The starting design is a 121-residue nanobody (VHH) modelled against a bacterial PIN domain-containing protein, whose sequence here may cover just one domain. All structures and binding outcomes below are computed, with no affinity measurements behind them.

Target sequence: MKILLDTHMLLWALTDDPKLPQKAREIIEQDENDIYYSMISLWEIELKHLLHPLQMMVNAEVVRRYCEEAGLRQLPIHEKHIFTLHTLVRPDHVKPHKDPFDRLLICQAKCENMLFLTHDGLLVDYNEPCVCVV

Starting nanobody: QVQLVESGGGLVQAGGSLRLSCAASGFSILFRSIHWYRQAPGKEREWVAAISGFEDDTHYADSVKGRFTISRDNAKNTVYLQMNSLKPEDTAVYYCNVDKFRRLRGGRDYWGQGTQVTVSS

Backbone model:
Amino acid sequence: MKILLDTHMLLWALTDDPKLPQKAREIIEQDENDIYYSMISLWEIELKHLLHPLQMMVNAEVVRRYCEEAGLRQLPIHEKHIFTLHTLVRPDHVKPHKDPFDRLLICQAKCENMLFLTHDGLLVDYNEPCVCVV
Amino acid sequence: QVQLVESGGGLVQAGGSLRLSCAASGFSILFRSIHWYRQAPGKEREWVAAISGFEDDTHYADSVKGRFTISRDNAKNTVYLQMNSLKPEDTAVYYCNVDKFRRLRGGRDYWGQGTQVTVSS
Repeated sequence: MKILLDTHMLLWALTDDPKLPQKAREIIEQDENDIYYSMISLWEIELKHLLHPLQMMVNAEVVRRYCEEAGLRQLPIHEKHIFTLHTLVRPDHVKPHKDPFDRLLICQAKCENMLFLTHDGLLVDYNEPCVCVV
Repeated sequence: QVQLVESGGGLVQAGGSLRLSCAASGFSILFRSIHWYRQAPGKEREWVAAISGFEDDTHYADSVKGRFTISRDNAKNTVYLQMNSLKPEDTAVYYCNVDKFRRLRGGRDYWGQGTQVTVSS
């Protein structure tokens, strides 16, 4: 199964952080699963490093190198991912969700037939079958 | 060569304090979560505390919350465990650990040799 990690899940997996949910760890460690990280996550990490270097002490190039050493596959950005943003809708009565990185990651998973692994419960309200909250 | 060396253990009376150190060599602790475990005689190893590799977040087992504090000094490549209000049940060999990608694609666990903590009543 093709699995796309959100940015926090990626960082928790790479650093062996206790915040990584056990169900997520089991999914990531299954040999039959192909684990992907997005160039969108590298962009988010680089911005966080530039703006808040004490909170994100490594840059995106370092993270990319660790991803390669861990055997993760990179998912590039294509225009179809961007065009798919207009298909993402939330009911008016739910909490707002404005994170442009998470929205584009959902679109990538939708376009590429991947399971999007996240810890953010707000993402269920997109009603997208690819979103897996753990 | 990757190496972790624990120090700072000893004998202390209940209610006392100790500070453990975990010095790393052969790799940087930057961007790595460092974990403390402990093992009492005849028991399974149990997780105690961790410090995140990228956000300085700290995590504790329920049995030590409020009494133990984990911290790191990246310049000295060292992690610390401050143990306050010690109890006899805290008696164990304490180990630090880093897991280099093992759980993703066959990385290796690195463990120190441990440092003994003995808490007398």

Numbering is sequential along each chain, not by an antibody scheme. The binder's Phe31 (CDR1) and Phe54 (CDR2) rest on a largely hydrophobic target surface that includes Leu11, Trp12, Thr15, Met56, Val58 and Tyr66. Beside it, the target's Asp16–Lys19 loop meets the binder's His35, Ser52 and His59, with salt bridges from binder Glu55 and Asp57 to target Lys19. CDR3 reaches toward the target's Ala13, Ile28 and Ala70. Each round mutates the best design so far, called the parent sequence, and is compared with it.

## Round 1: Ser33Gln

Ser33Gln in CDR1 reduces predicted binding. The serine hydrogen-bonds to the backbone of target Thr15, and the two residues also pair main chain to main chain. The variant has no reliable pose, but glutamine may be too long for such a close approach. Ser33 stays.

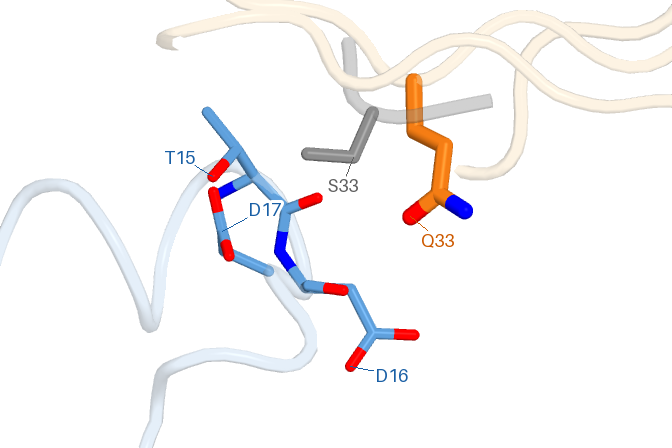
Ser33Gln near target Thr15, Asp16 and Asp17, with the old side chain gray, the new one orange and target residues blue. Throughout, dashed lines are the polar contacts of just the one model drawn; the description keeps to bonds found in a majority of the models.

## Round 2: Ser52Lys

Ser52Lys in CDR2 is disfavored by the calculation. Ser52 hydrogen-bonds to target Asp17, which lysine could in principle pair with by charge. The variant cannot be placed with confidence, however, perhaps because there is little room beside this loop. The parent sequence stands.

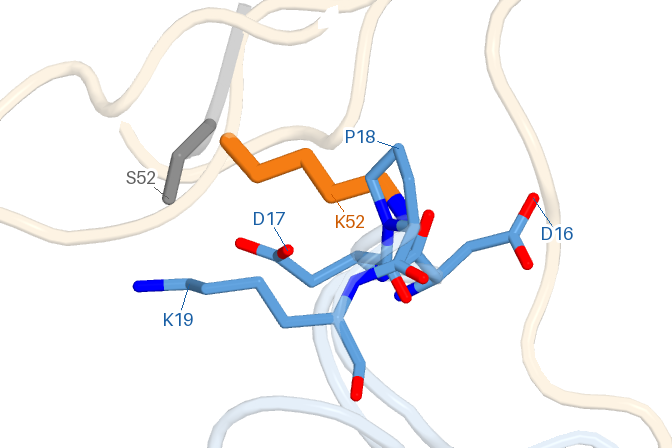
Ser52Lys laid onto the earlier design's pose, beside target Asp16 to Lys19.

## Round 3: Phe31Met

With Phe31Met, predicted binding is essentially unchanged. The phenylalanine touches the target's Leu11, Leu14, Thr15, Val58, Val63 and Tyr66. Methionine keeps Val58 and Tyr66 and adds Val62, while binder Leu30 loses contact with target Val58. A flexible hydrophobic chain seems an adequate substitute here, but without a gain Phe31 stays.

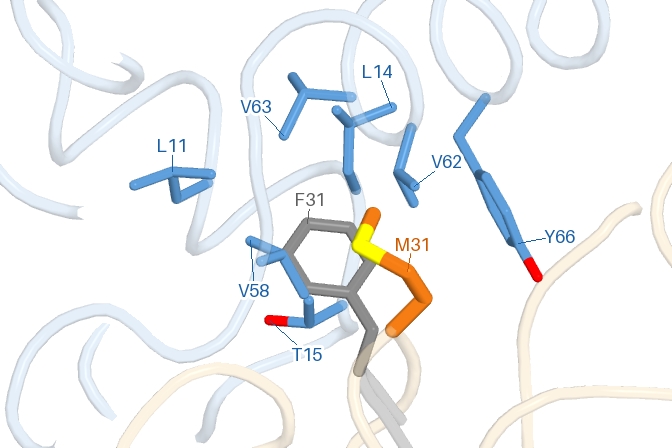
Phe31Met among target Leu11, Leu14, Thr15, Val58, Val62, Val63 and Tyr66.

## Round 4: Phe54Pro

Phe54Pro is expected to hurt binding. The CDR2 ring lies against the target's Leu11, Trp12, Thr15 and Met56. Proline offers much less surface and constrains the backbone, either of which could explain why no dependable pose emerges. The mutation is dropped.

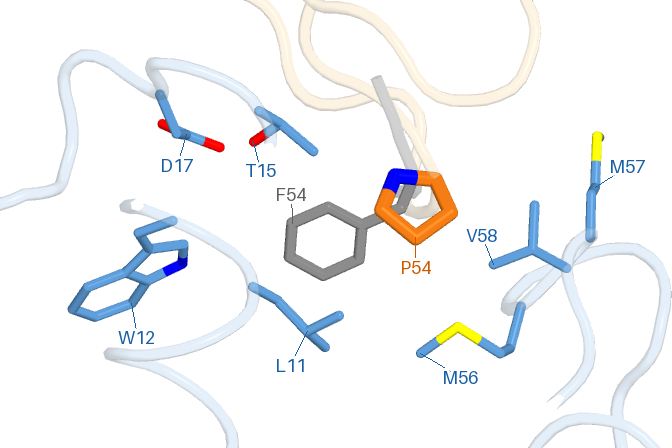
Phe54Pro near target Leu11, Trp12, Thr15 and Met56.

## Round 5: Phe31Trp/Phe54Ser

The calculation disfavors Phe31Trp/Phe54Ser, and the arrangement of the complex becomes uncertain. Both original rings pack against target Leu11 and Thr15. Tryptophan may crowd one site while serine leaves the other unfilled, but their effects cannot be separated. Neither is kept.

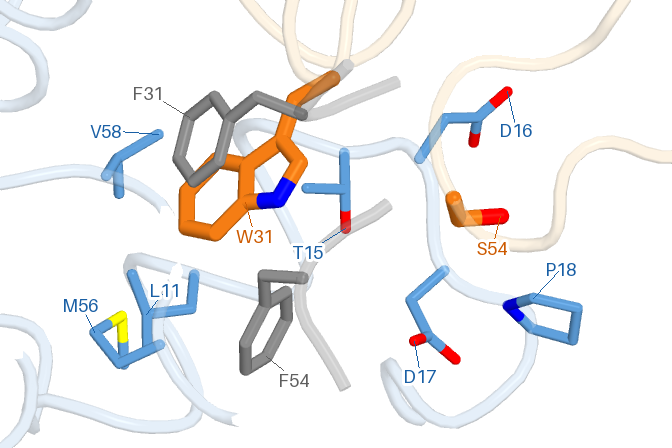
Phe31Trp/Phe54Ser near target Leu11, Thr15, Met56 and Val58.

## Round 6: Phe54Met

Predicted binding falls with Phe54Met. Methionine preserves hydrophobic character, yet the model finds no convincing placement for the variant. This suggests that the surface around target Trp12 and Met56 suits a flat, rigid ring better than a flexible chain. Phe54 remains.

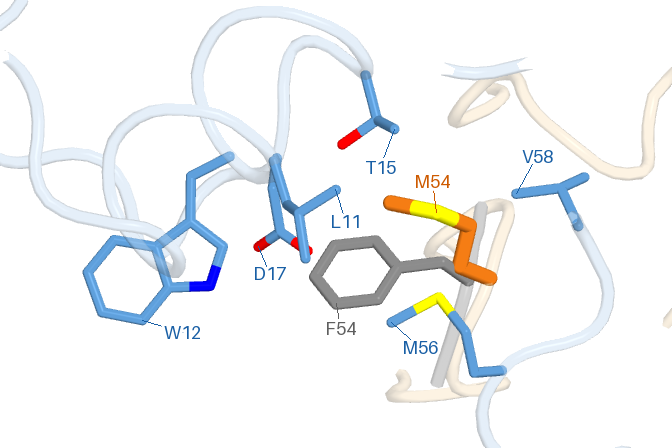
Phe54Met beside target Leu11, Trp12, Thr15 and Met56.

## Round 7: Phe31Leu/Asp56Asn

Phe31Leu/Asp56Asn also reduces predicted binding, leaving no trustworthy pose. Leucine may cover less of the surface between target Leu11 and Tyr66 than the ring does. Binder Asp56, in CDR2, has no persistent target contact, but losing its charge could still matter. The cause is unresolved, and both mutations are discarded.

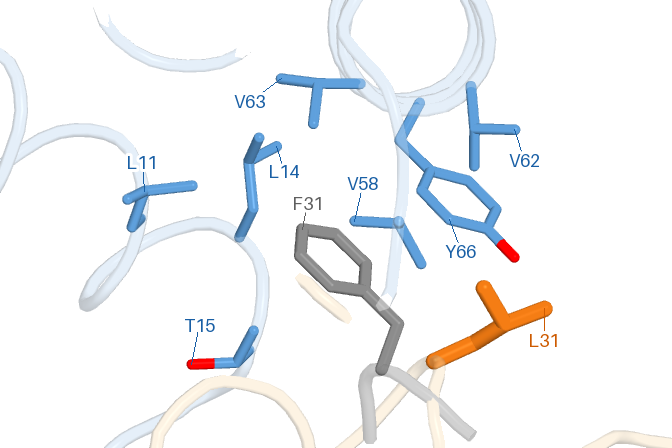
Phe31Leu laid onto the earlier design's pose, near target Leu11, Leu14, Val58 and Tyr66.

## Round 8: Ser33Thr

Ser33Thr improves predicted binding. Threonine retains serine's hydrogen bonds to target Thr15 and adds packing against target Asp17. Elsewhere, binder Phe54 gains a main-chain hydrogen bond with target Met57, while binder Ser52 loses its bond to target Asp17 and binder Leu104 leaves target Ile28.

Set beside glutamine, the result suggests that this position needs a short hydroxyl-bearing side chain but has room for a methyl group. Thr33 enters the parent sequence.

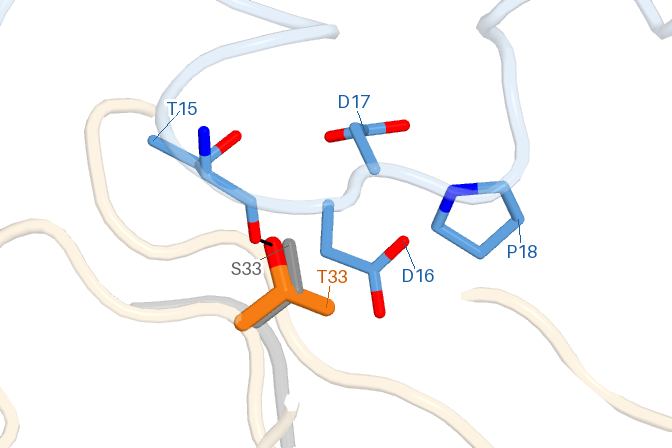
Ser33Thr against target Thr15, Asp16, Asp17 and Pro18.

## Round 9: Phe101Leu/Arg105Ser

The CDR3 pair Phe101Leu/Arg105Ser is favored by the calculation. Phe101 lies against the target's Ala13, Ile28 and Ala70; leucine keeps Ala13 and Ile28 and trades Ala70 for Arg25 and Glu29. Arg105 only grazes target Glu69 and Ala70, and serine makes no lasting contact.

New hydrogen bonds join the backbones of binder Leu30 and Arg102 to target Tyr66 and Glu29, respectively, and binder Asp56 meets target Leu54. Smaller side chains may let CDR3 settle differently, though neither mutation can be credited alone. Both are carried forward.

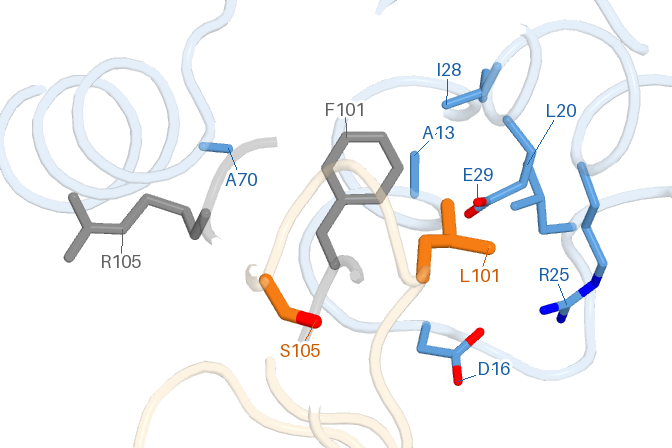
Phe101Leu/Arg105Ser with target Ala13, Arg25, Ile28, Glu29 and Ala70.

## Round 10: Phe54Leu

Phe54Leu sharply reduces predicted binding. In the parent sequence, Phe54 combines its packing around target Trp12 with the main-chain bond to target Met57; the variant yields no credible pose. As with methionine, hydrophobicity alone appears insufficient to replace the aromatic ring. Phe54 is retained.

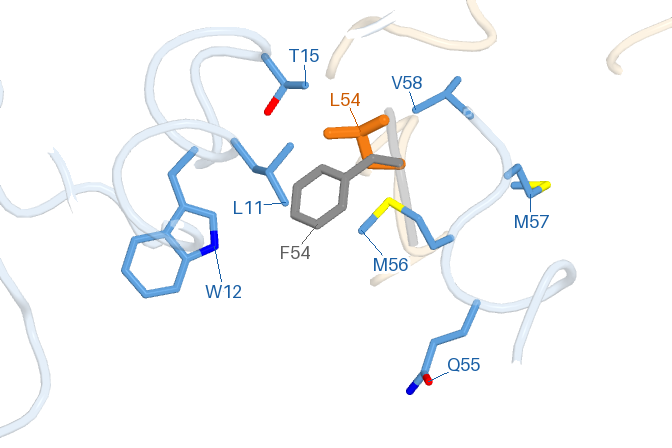
Phe54Leu near target Leu11, Trp12, Thr15, Met56 and Met57.

## Round 11: Leu104Arg

Leu104Arg in CDR3 is expected to help binding. In this parent sequence, leucine touches the target's Ala13, Ile28 and Ala70. Arginine lies instead against target Asp31, hydrogen-bonds to the target backbone at Asp31 and Asn33, and forms a salt bridge with target Asp34. Its long, positive side chain plausibly suits this acidic stretch.

Binder Arg32 and Lys100 also gain salt bridges to target Glu69, and binder His35 gains a hydrogen bond to target Asp16. Some packing is lost, between binder Leu101 and target Ala13 and Arg25, and between binder Asp56 and target Leu54. Arg104 is kept.

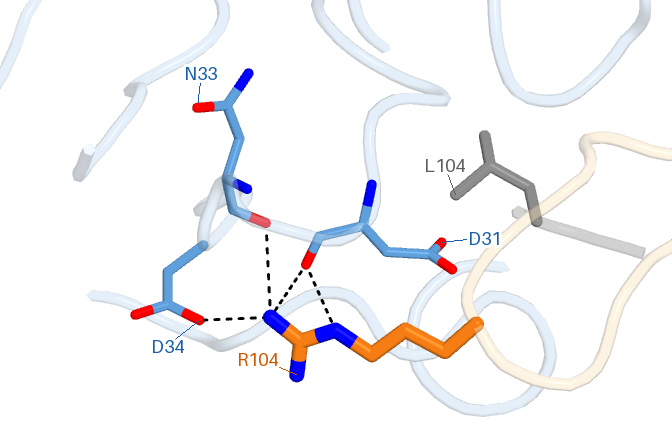
Leu104Arg beside target Asp31, Asn33 and Asp34, with the old binder laid onto the new pose.

## Round 12: Phe31Met

On this parent sequence, Phe31Met reduces predicted binding. Methionine touches the target's Leu14, Val58, Val62 and Tyr66, but misses Leu11, Thr15 and Val63. Binder His35 loses its hydrogen bonds to target Asp16 and its packing on Pro18, and binder Asp57 approaches the like-charged target Asp17.

Binder Leu30 gains contact with target Met57 and binder Ser52 regains its bond to target Asp17, apparently without compensating. The difference from round 3 may lie in the disturbance around His35. Phe31 stays.

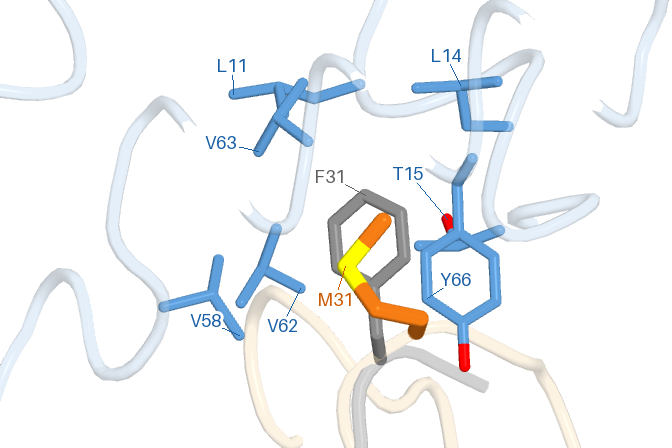
Phe31Met with target Leu11, Leu14, Thr15, Val58, Val62 and Tyr66.

## Round 13: Leu30Gly/Asp99Gln

Leu30Gly/Asp99Gln is disfavored in the prediction. In CDR1, leucine's packing against target Val58 gives way to faint glycine contact with Met57 and Val58. In CDR3, glutamine removes a negative charge near target Asp16 but hardly engages that residue.

Binder Glu55 and Asp56 lose contacts with target Gln55 and Leu54, respectively, while binder Ser52 bonds to target Asp17 and binder Leu101 returns to target Ala13. Lost packing may outweigh any electrostatic relief, but the mutations are not tested separately. Neither is adopted.

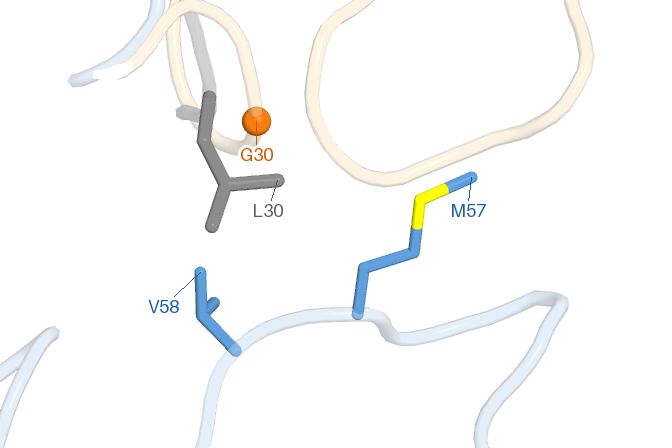
Leu30Gly next to target Met57 and Val58.

## Round 14: Ser52His/Leu101Asn

Ser52His/Leu101Asn brings a large drop in predicted binding, with no well-defined pose. Ser52 only brushes target Asp17 in the parent sequence, and histidine may be too bulky there. Asparagine puts a polar amide where Leu101 rests on target Ile28 and Glu29. Either or both could be responsible, and the parent sequence is unchanged.

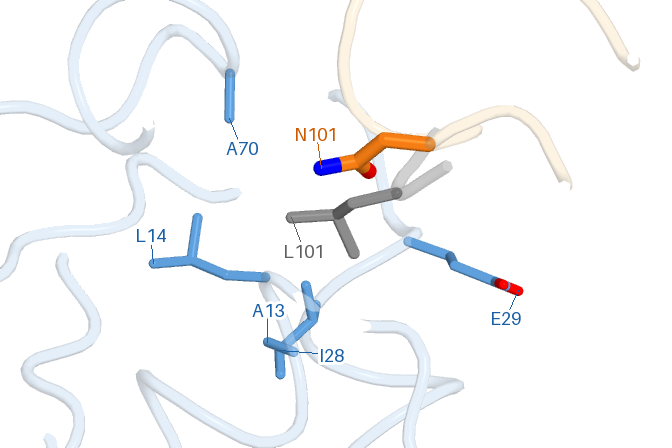
Leu101Asn near target Ala13, Leu14, Ile28, Glu29 and Ala70.

## Round 15: Asp99Tyr

Predicted binding is improved by Asp99Tyr. Aspartate sits close to the like-charged target Asp16, whereas tyrosine packs against that residue and hydrogen-bonds to target Glu29. Binder Leu101 gains contact with target Ala13 and Ala70, and binder Arg103 forms a main-chain bond with Ala70, though binder Lys100 loses its salt bridge to target Glu69.

The benefit probably combines relief of repulsion with contacts that glutamine did not supply. Tyr99 joins the parent sequence.

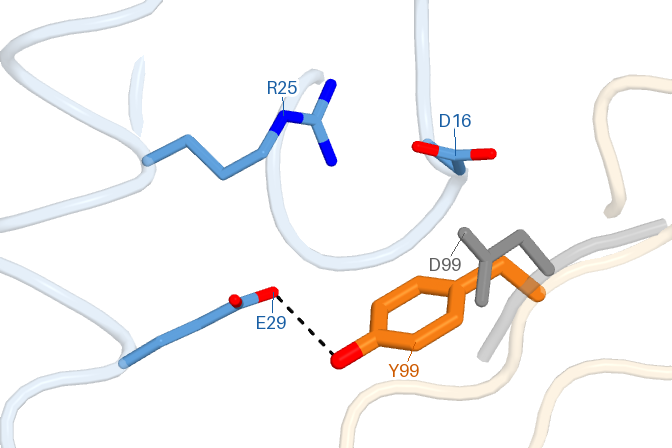
Asp99Tyr with target Asp16, Arg25 and Glu29.

## Round 16: Phe31Met

This time, Phe31Met leaves predicted binding about the same. Methionine reproduces the ring's contacts with the target's Leu14, Thr15, Val58, Val63 and Tyr66, missing only Leu11, while binder Thr33 loses packing on target Asp16. Across the backgrounds tried, methionine at best matches phenylalanine, so Phe31 is kept.

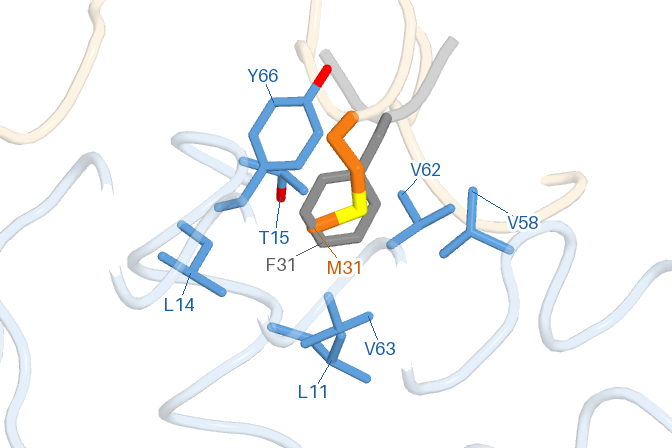
Phe31Met amid target Leu11, Leu14, Thr15, Val58, Val63 and Tyr66.

## The resulting design

The best design is the one from round 15, carrying Ser33Thr/Asp99Tyr/Phe101Leu/Leu104Arg/Arg105Ser. Its predicted binding is greatly improved over the start, and its interface is modelled with confidence.

Final nanobody: QVQLVESGGGLVQAGGSLRLSCAASGFSILFRTIHWYRQAPGKEREWVAAISGFEDDTHYADSVKGRFTISRDNAKNTVYLQMNSLKPEDTAVYYCNVYKLRRRSGGRDYWGQGTQVTVSS

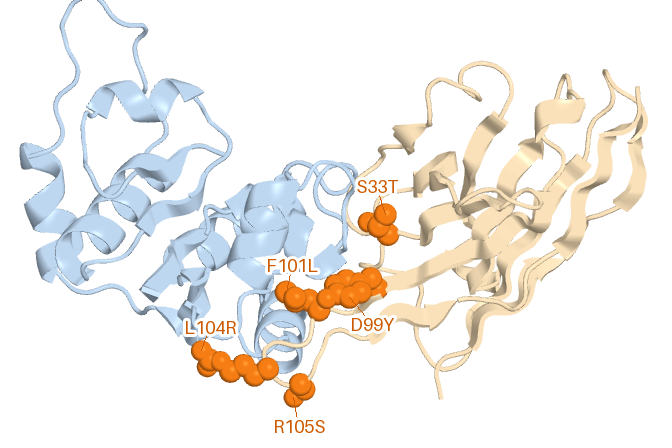
The whole final complex, with the target pale blue, the binder pale orange and side chains that differ from the start as orange spheres.

## What this target wants

The predictions favor phenylalanines at binder positions 31 and 54, covering the hydrophobic surface around target Leu11 and Thr15. Position 54 appears especially demanding, since proline, methionine and leucine are each disfavored, while position 31 sometimes tolerates methionine. Along the target's Thr15–Lys19 stretch, they favor threonine at binder position 33, with His35 and His59 packing on target Pro18 and acidic residues at binder positions 55 and 57 pairing with target Lys19.

In CDR3, the calculations favor tyrosine at 99, reaching target Asp16 and Glu29, and arginine at 104, facing target Asp31 and Asp34. Leu101, introduced together with Ser105, provides hydrophobic contact with target Ala13, Ile28 and Ala70, and the original Arg103 hydrogen-bonds to the target backbone nearby.

The predictions argue against losing the ring at binder position 54, placing a long side chain at 33 or a bulky one at 52, and leaving a negative charge at 99. Removing Leu30's side chain or making position 101 polar also looks risky, though that evidence comes only from paired mutations.